# Reading a nanobody interface on a Cro/CI family regulator

The surface this nanobody covers is a largely helical stretch near the N-terminus of a Cro/CI family transcriptional regulator from Bacillota. It offers a small hydrophobic patch bordered by charged and polar side chains. All structures and binding changes described here come from computation, not experiment.

Target: MLNHKMKIARMEKGYTQQQLAQKIGITRQTISLIEKGAYNPSLKLCMEICYELEKTLDQLFWIDKEGD

Starting nanobody: QVQLVESGGGLVQAGGSLRLSCAVSGRTEYIETAGWFRQAPGKEREFVAGILWDDDFTYVADSAKGRFTISRDNAKNSVYLQMDSLKPEDTALYYCAAWLDDDYVDDPALRNYLYWGQGTQVTVSS

This is the structural model for those sequences.
């Protein structure tokens, strides 16, 4: 599941994936996988992303349940 | 490697409309997203609107929601910002920006993943 909200928040800050990765201390590839929905980050990593992008967990990582 | 040229700025009365254009050229096959920022004198640059290149998903900042619309023309590699119901506080230098997709760029000559235009001035008088 693509994470458009995270991609948009990164755009709001004017960051490339590499710049965001460097600020958080992870790889660019990890940022890419999170944005593509191919990697489920730990709560701690989600919080670090939220602090850097100045967003809350529900703004970036809330997903709707499918099939309800 | 990617060039952005803005146009369409100008002087307009409050309540009026303008349409900004951003022509994108060069290695456009790698574009992931594009957007508009603005900077008023003495203020920090702020995000206005963005568009995801592949699925045309759009997002507009709260300050412009309901008044501004971002779009693009795939055939012309152009990004547009339609600005309606303009207010004096919208006065700023407007910049187009484009982000390249880091996953597809294996060309060492493409070192920058974020490109900016030179800006186009929008002035809204009361």
């Amino acid at each position: 599941m693509l994470n458009h909200k995270m991609k948009i928040a990164r755009m709001e800050k004017g960051y490339t994936q590499q710049q965001l990765a460097q600020k958080i201390g992870i790889t660019r590839q990890t940022i890419s996988l999170i944005e593509k929905g191919a990697y489920n980050p730990s709560l701690k990593l989600c919080m670090e992303i939220c602090y850097e992008l100045e967003k809350t967990l529900d703004q970036l990582f809330w997903i709707d349940k499918e099939g309800d | 490697q990617v060039q952005l040229v803005e146009s369409g700025g100008g002087l307009v009365q409050a309540g009026g409309s303008l349409r900004l254009s951003c022509a994108v050229s060069g290695r456009t096959e790698y574009i992931e997203t594009a957007g508009w920022f603005r900077q008023a004198p003495g203020k920090e640059r702020e995000f206005v609107a963005g568009i995801l290149w592949d699925d045309d998903f759009t997002y507009v900042a709260d300050s412009a929601k309901g008044r501004f619309t971002i779009s693009r023309d795939n055939a012309k590699n152009s990004v547009y910002l339609q600005m309606d119901s303009l207010k004096p506080e919208d006065t700023a230098l407007y910049y187009c920006a484009a982000w390249l997709d880091d996953d597809y760029v294996d060309d060492p000559a493409l070192r920058n993943y974020l490109y900016w235009g030179q800006g186009t001035q929008v002035t809204v008088s009361s």

Residues are numbered sequentially along each chain, without an antibody numbering scheme. In the starting model, CDR1, CDR2 and framework residue Phe47 cover the target helix bearing His4, Lys7, Ile8, Met11 and Glu12. CDR3 extends from Met11 to the following loop and on to the target's Arg28, Ser32 and Lys36. All mutations are in the binder, and each is made on the best design so far.

## 1. Asp103→Phe

In CDR3, Asp103 forms salt bridges with the target's Arg28 and Lys36 and a hydrogen bond with Ser32. Against the starting design, Asp103→Phe likely ties on predicted binding. The ring gives up those polar interactions and rests against Lys36. Either this packing compensates, or the original bonds add little.

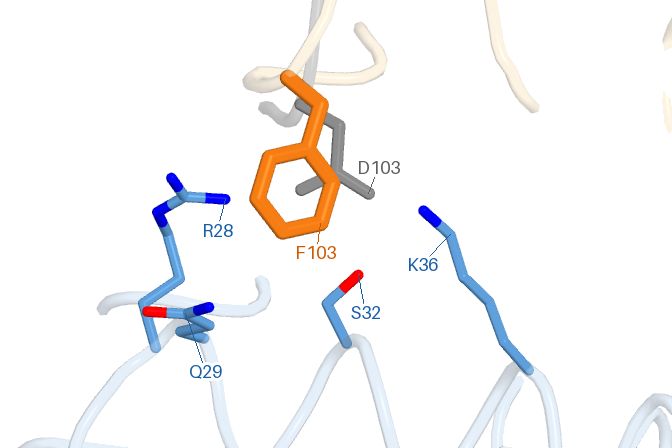
Asp103→Phe near target Arg28, Ser32 and Lys36, with the old side chain gray, the new one orange and target residues blue. In every panel, a dashed line is a polar contact in that particular model; the text counts only contacts that most of the models share.

## 2. Thr33→Arg

Thr33, in CDR1, lies against the target's Met11. Taken on its own, Thr33→Arg is predicted to disfavor binding. The model cannot place the arginine reliably, so its contacts are unknown. A long, positive side chain may fit poorly here, near the target's Lys7 and Arg10. The starting design stays.

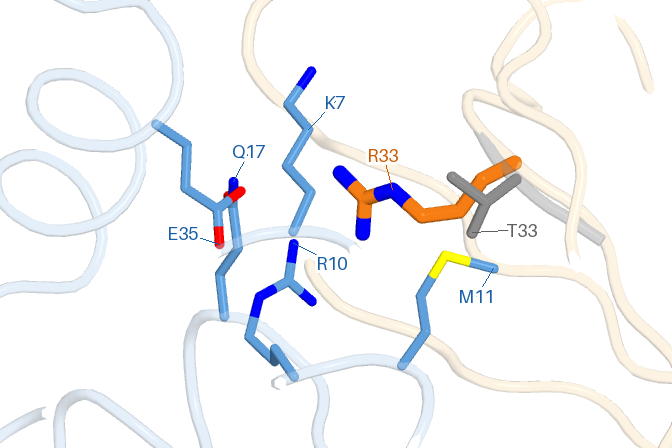
Thr33→Arg with target Lys7, Arg10, Met11, Gln17 and Glu35.

## 3. Tyr59→Pro

Tyr59 of CDR2 touches the target's Ile8 and hydrogen-bonds to Glu12. Following Tyr59→Pro, the complex shows essentially unchanged computed binding. Proline keeps the Ile8 contact but loses the hydrogen bond, which suggests that bond is dispensable. CDR3 contacts with the target's Arg28 and Thr16 also lapse. Tyrosine is retained.

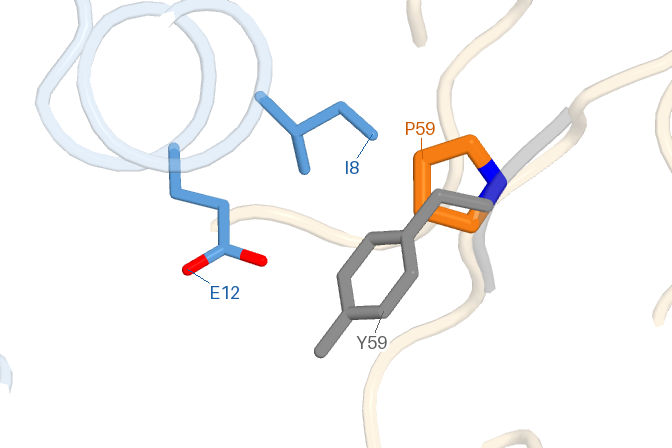
Tyr59→Pro beside target Ile8 and Glu12.

## 4. Ile51→Phe

Ile51, also in CDR2, only grazes the target's Met11. The Ile51→Phe variant is expected to bind about as well as the starting design. Phenylalanine remains just as peripheral, and the binder's Tyr113 leaves the target's Thr16. Extra bulk seems unhelpful when it adds no packing against the target.

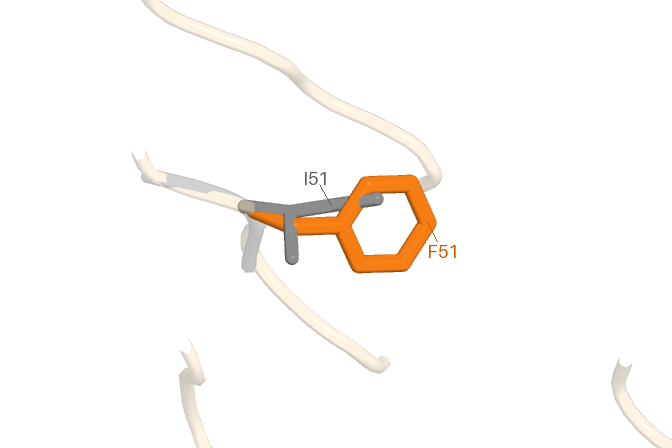
Ile51→Phe, with no target residue near enough to be drawn.

## 5. Asp103→Leu

Leucine replaces the aspartate that bonds with the target's Arg28, Ser32 and Lys36. Against the starting design, Asp103→Leu is a likely tie in predicted binding. Leucine finds no lasting partner, and Tyr113 again loses the target's Thr16. With no new contact to compensate, the aspartate's bonds appear to contribute little overall, perhaps because water competes for these charged groups.

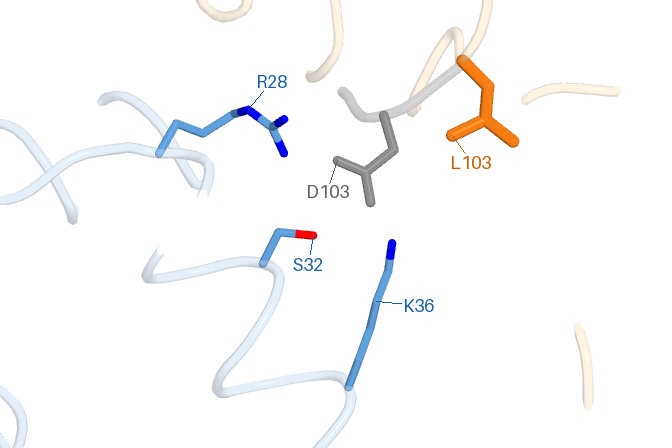
Asp103→Leu with target Arg28, Ser32 and Lys36.

## 6. Asp103→Arg

This mutation reverses the charge that pairs with the target's Arg28 and Lys36. By itself, Asp103→Arg appears neutral for modelled binding. Arginine only brushes Lys36, while the binder's Asp102 shifts from Arg28 to bond with Ser32 and Lys36, and its Val105 settles against Arg28. The loop seems able to accommodate the change. Asp103 stays, as no replacement has surpassed it.

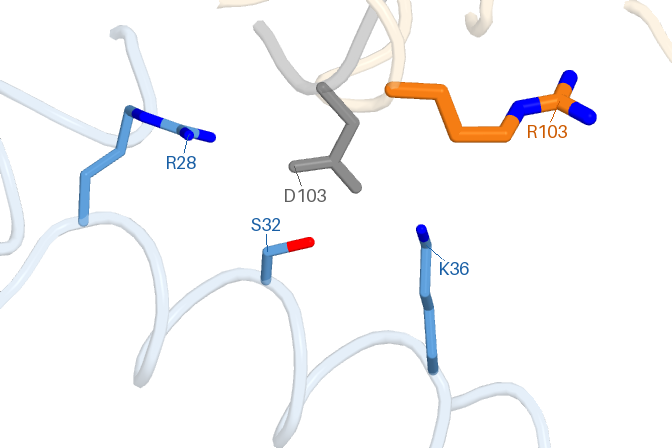
Asp103→Arg with target Arg28, Ser32 and Lys36.

## 7. Asp55→Gln

Asp55 in CDR2 hydrogen-bonds to the target's His4. After Asp55→Gln, predicted binding is about the same. Glutamine makes no persistent target contact, so this hydrogen bond also looks optional. The starting design remains the best so far.

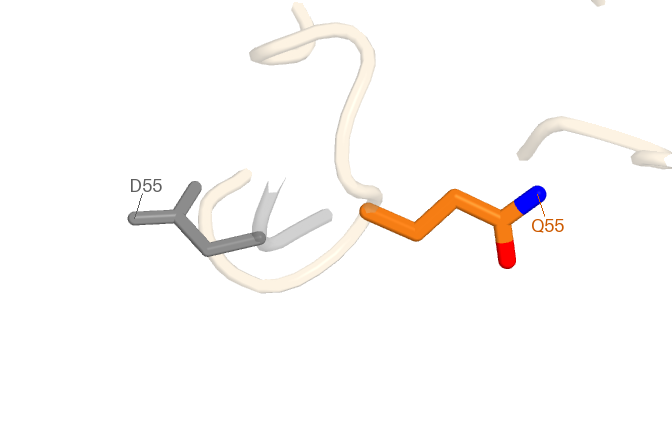
Asp55→Gln, with the old binder superimposed on the new model and no target residue close enough to show.

## 8. Asp102→Glu

Asp102 of CDR3 rests against the target's Arg28. The Asp102→Glu variant is predicted to bind far better and becomes the best design so far.

Glutamate keeps the Arg28 contact, adds packing against the target's Thr16 and Gln17, and hydrogen-bonds to the backbone of Gln17 and Gln18. Tyr113 loses its contact with Thr16. The charge is unchanged, so reach is the likely explanation: an extra methylene brings the carboxylate to backbone NH groups near the start of a helix, a classic site for a negative charge.

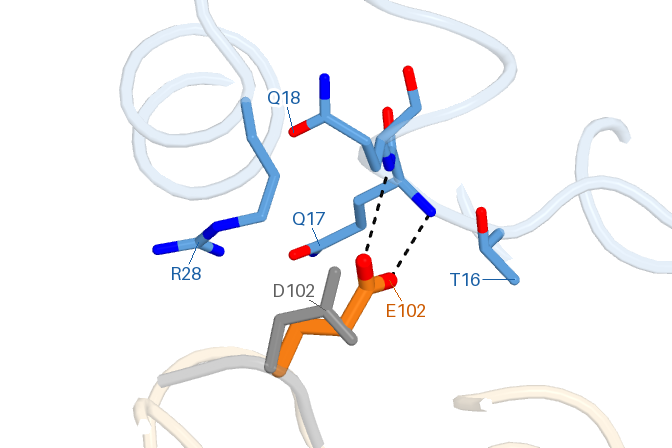
Asp102→Glu with target Thr16, Gln17, Gln18 and Arg28.

## 9. Leu114→His

Leu114, late in CDR3, lies against the target's Gly14. Against the Glu102 design, Leu114→His likely ties on computed binding. Histidine only skims Gly14 and Thr16. Elsewhere, the binder's Thr33 meets Ile8, and its Glu32 pairs with Arg10 while nearing the like-charged Glu35. Close packing at position 114 seems unnecessary, and leucine stays.

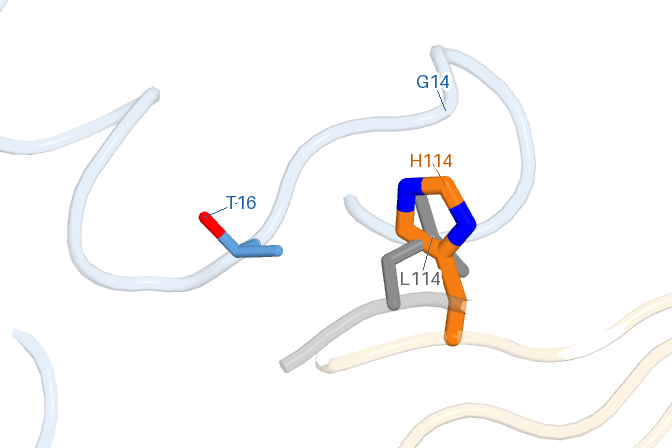
Leu114→His beside target Gly14 and Thr16.

## 10. Tyr59→Asp

Aspartate replaces the tyrosine that contacts the target's Ile8 and Glu12. On its own, Tyr59→Asp is predicted to weaken binding, and it is discarded. Aspartate still touches Ile8 but puts a negative charge beside Glu12. Among other shifts, the binder's Thr33 loses Met11 and its Asp55 packs against His4. Since uncharged proline is tolerated here, repulsion is a likelier cause than the missing hydrogen bond.

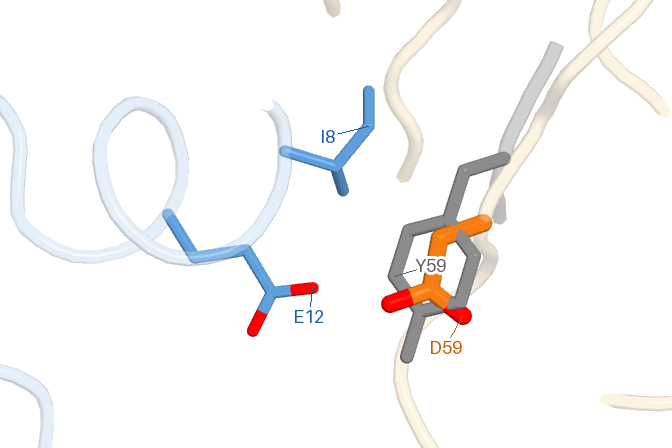
Tyr59→Asp beside target Ile8 and Glu12.

## 11. Leu52→Ile

Leu52 in CDR2 sits against the target's His4 and Lys7. Following Leu52→Ile, the complex shows improved predicted binding, and the mutation is carried forward with Glu102. Isoleucine touches the same residues, while the binder's Glu32 pairs with Arg10 and approaches Glu35. That shift also occurs in variants that tie or lose, so the contacts do not explain the gain. Branching nearer the backbone may improve the fit or steady the strand.

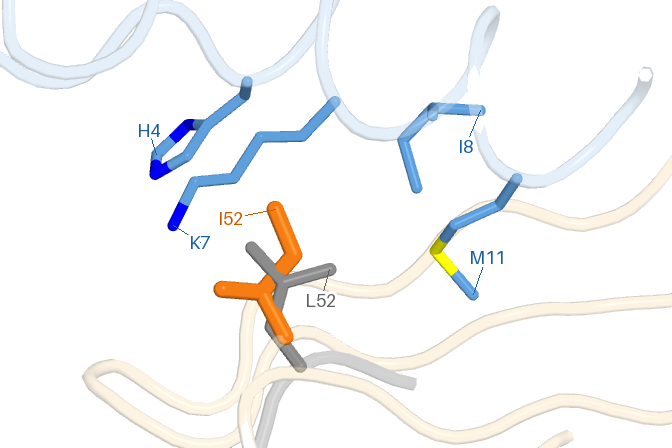
Leu52→Ile with target His4, Lys7, Ile8 and Met11.

## 12. Thr33→Val

Thr33, which contacts the target's Met11, has its hydroxyl exchanged for a methyl group. The Thr33→Val variant is expected to bind far worse, so threonine stays. Valine still touches Met11, and the binder's Phe37 and Leu114 even gain contacts with Met11 and Thr16, respectively. These contacts do not account for the loss. Because the side chains are similar in size, the hydroxyl may be what matters.

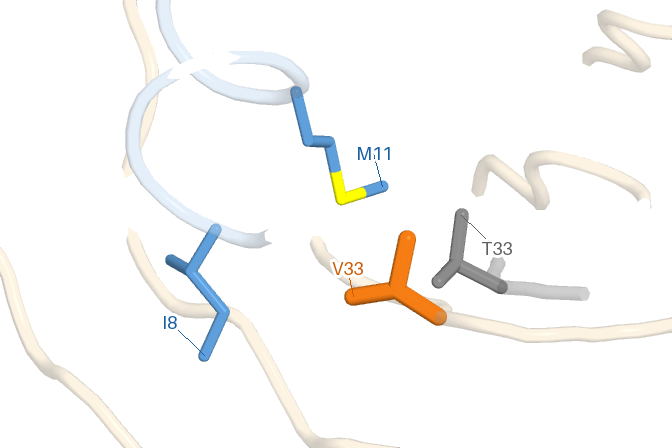
Thr33→Val with target Ile8 and Met11.

## 13. Gly35→Gln

Gly35 of CDR1 lies just within reach of the target's Met11. Against the best design so far, Gly35→Gln likely loses by a wide margin on predicted binding, and it is dropped. Glutamine packs against Met11, but the binder's Trp99 loses that residue and gains Tyr15, while its Tyr59 engages Glu12. Glycine probably leaves room for Met11, and filling that space may disrupt its packing with tryptophan.

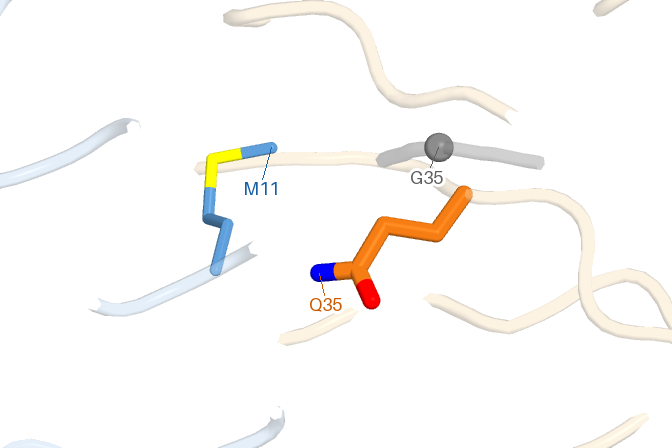
Gly35→Gln beside target Met11.

## 14. Thr33→Ser

Here Thr33, lying against the target's Met11, loses its methyl group and keeps its hydroxyl. Taken alone, Thr33→Ser appears to favor binding in the prediction, and it joins Ile52 and Glu102. Serine maintains the Met11 contact, the binder's Asp54 gains Leu2, and its Trp99 loses Gly14. Together with the arginine and valine results, this suggests a preference for a small, hydroxyl-bearing side chain, although no target partner for that hydroxyl is evident.

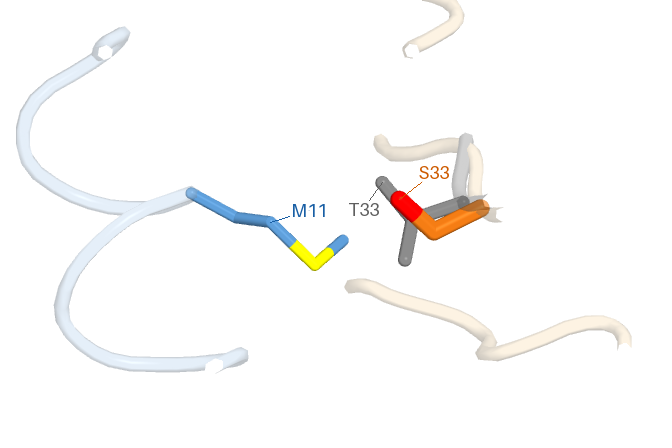
Thr33→Ser beside target Met11.

## 15. Glu32→Asp

Glu32 in CDR1 forms salt bridges with the target's Lys7 and Arg10. With Glu32→Asp, the complex shows little change in computed binding. The shorter acid keeps Lys7 but loses Arg10, suggesting that the Arg10 pairing adds little. Glutamate is retained.

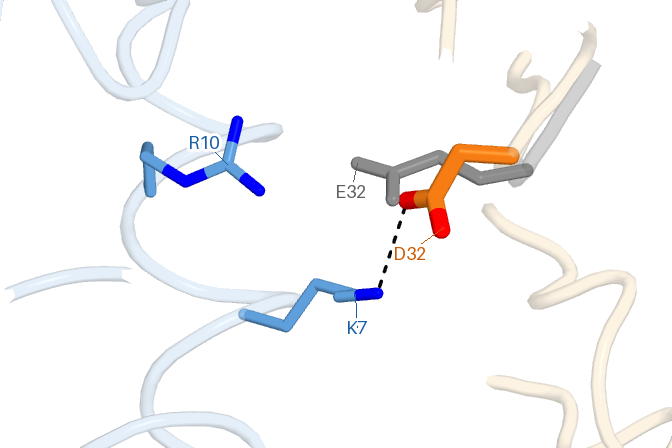
Glu32→Asp with target Lys7 and Arg10.

## 16. Asp54→Ser

Asp54 of CDR2 rests against the target's Leu2. The Asp54→Ser variant is predicted to bind about the same, so aspartate stays. Serine makes only glancing contact with Leu2, implying that this edge of the interface carries little weight.

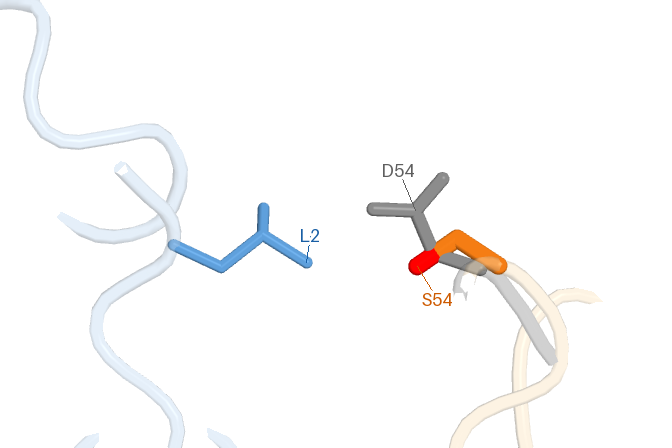
Asp54→Ser beside target Leu2.

## The resulting design

The best design overall carries Thr33→Ser + Leu52→Ile + Asp102→Glu. It is predicted to bind far better than the starting nanobody, and its interface is modelled with confidence.

Final nanobody: QVQLVESGGGLVQAGGSLRLSCAVSGRTEYIESAGWFRQAPGKEREFVAGIIWDDDFTYVADSAKGRFTISRDNAKNSVYLQMDSLKPEDTALYYCAAWLDEDYVDDPALRNYLYWGQGTQVTVSS

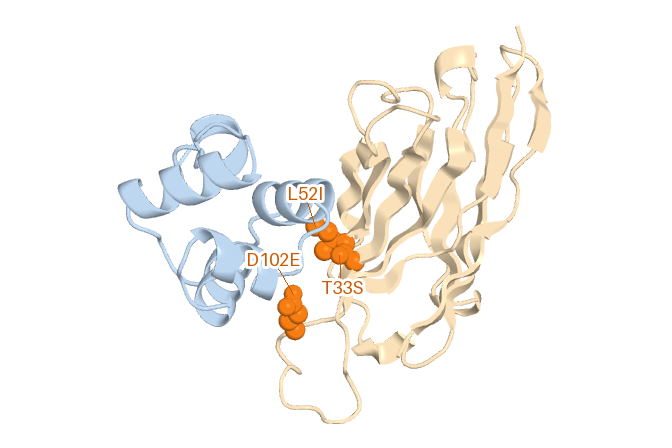
The whole final complex, with the target pale blue, the binder pale orange and the side chains that differ from the start as orange spheres.

## What this target wants

The predictions favor a close fit around the target's Met11. On the binder, that means a small hydroxyl-bearing residue at 33, best served by serine among those tried, and glycine at 35. The binder's Phe47 and Trp99 also surround Met11, while Phe57 covers His4 and Ile8, though these aromatics were never mutated. Isoleucine is preferred to leucine at binder position 52, against the target's His4, Lys7 and Ile8.

The largest predicted gain comes from glutamate at binder position 102, an acid long enough to reach the backbone of the target's Gln17 and Gln18. By contrast, the side-chain bonds made by the binder's Asp55, Tyr59 and Asp103, and the pairing of its Glu32 with the target's Arg10, appear individually dispensable. Binder positions 51, 54 and 114 also tolerate the substitutions tried.

The predictions argue against arginine or valine at binder position 33, glutamine's bulk at 35, and a negative charge at 59 beside the target's Glu12. Near Met11, they favor keeping the binder's side chains small at 33 and 35, even when a replacement adds contacts.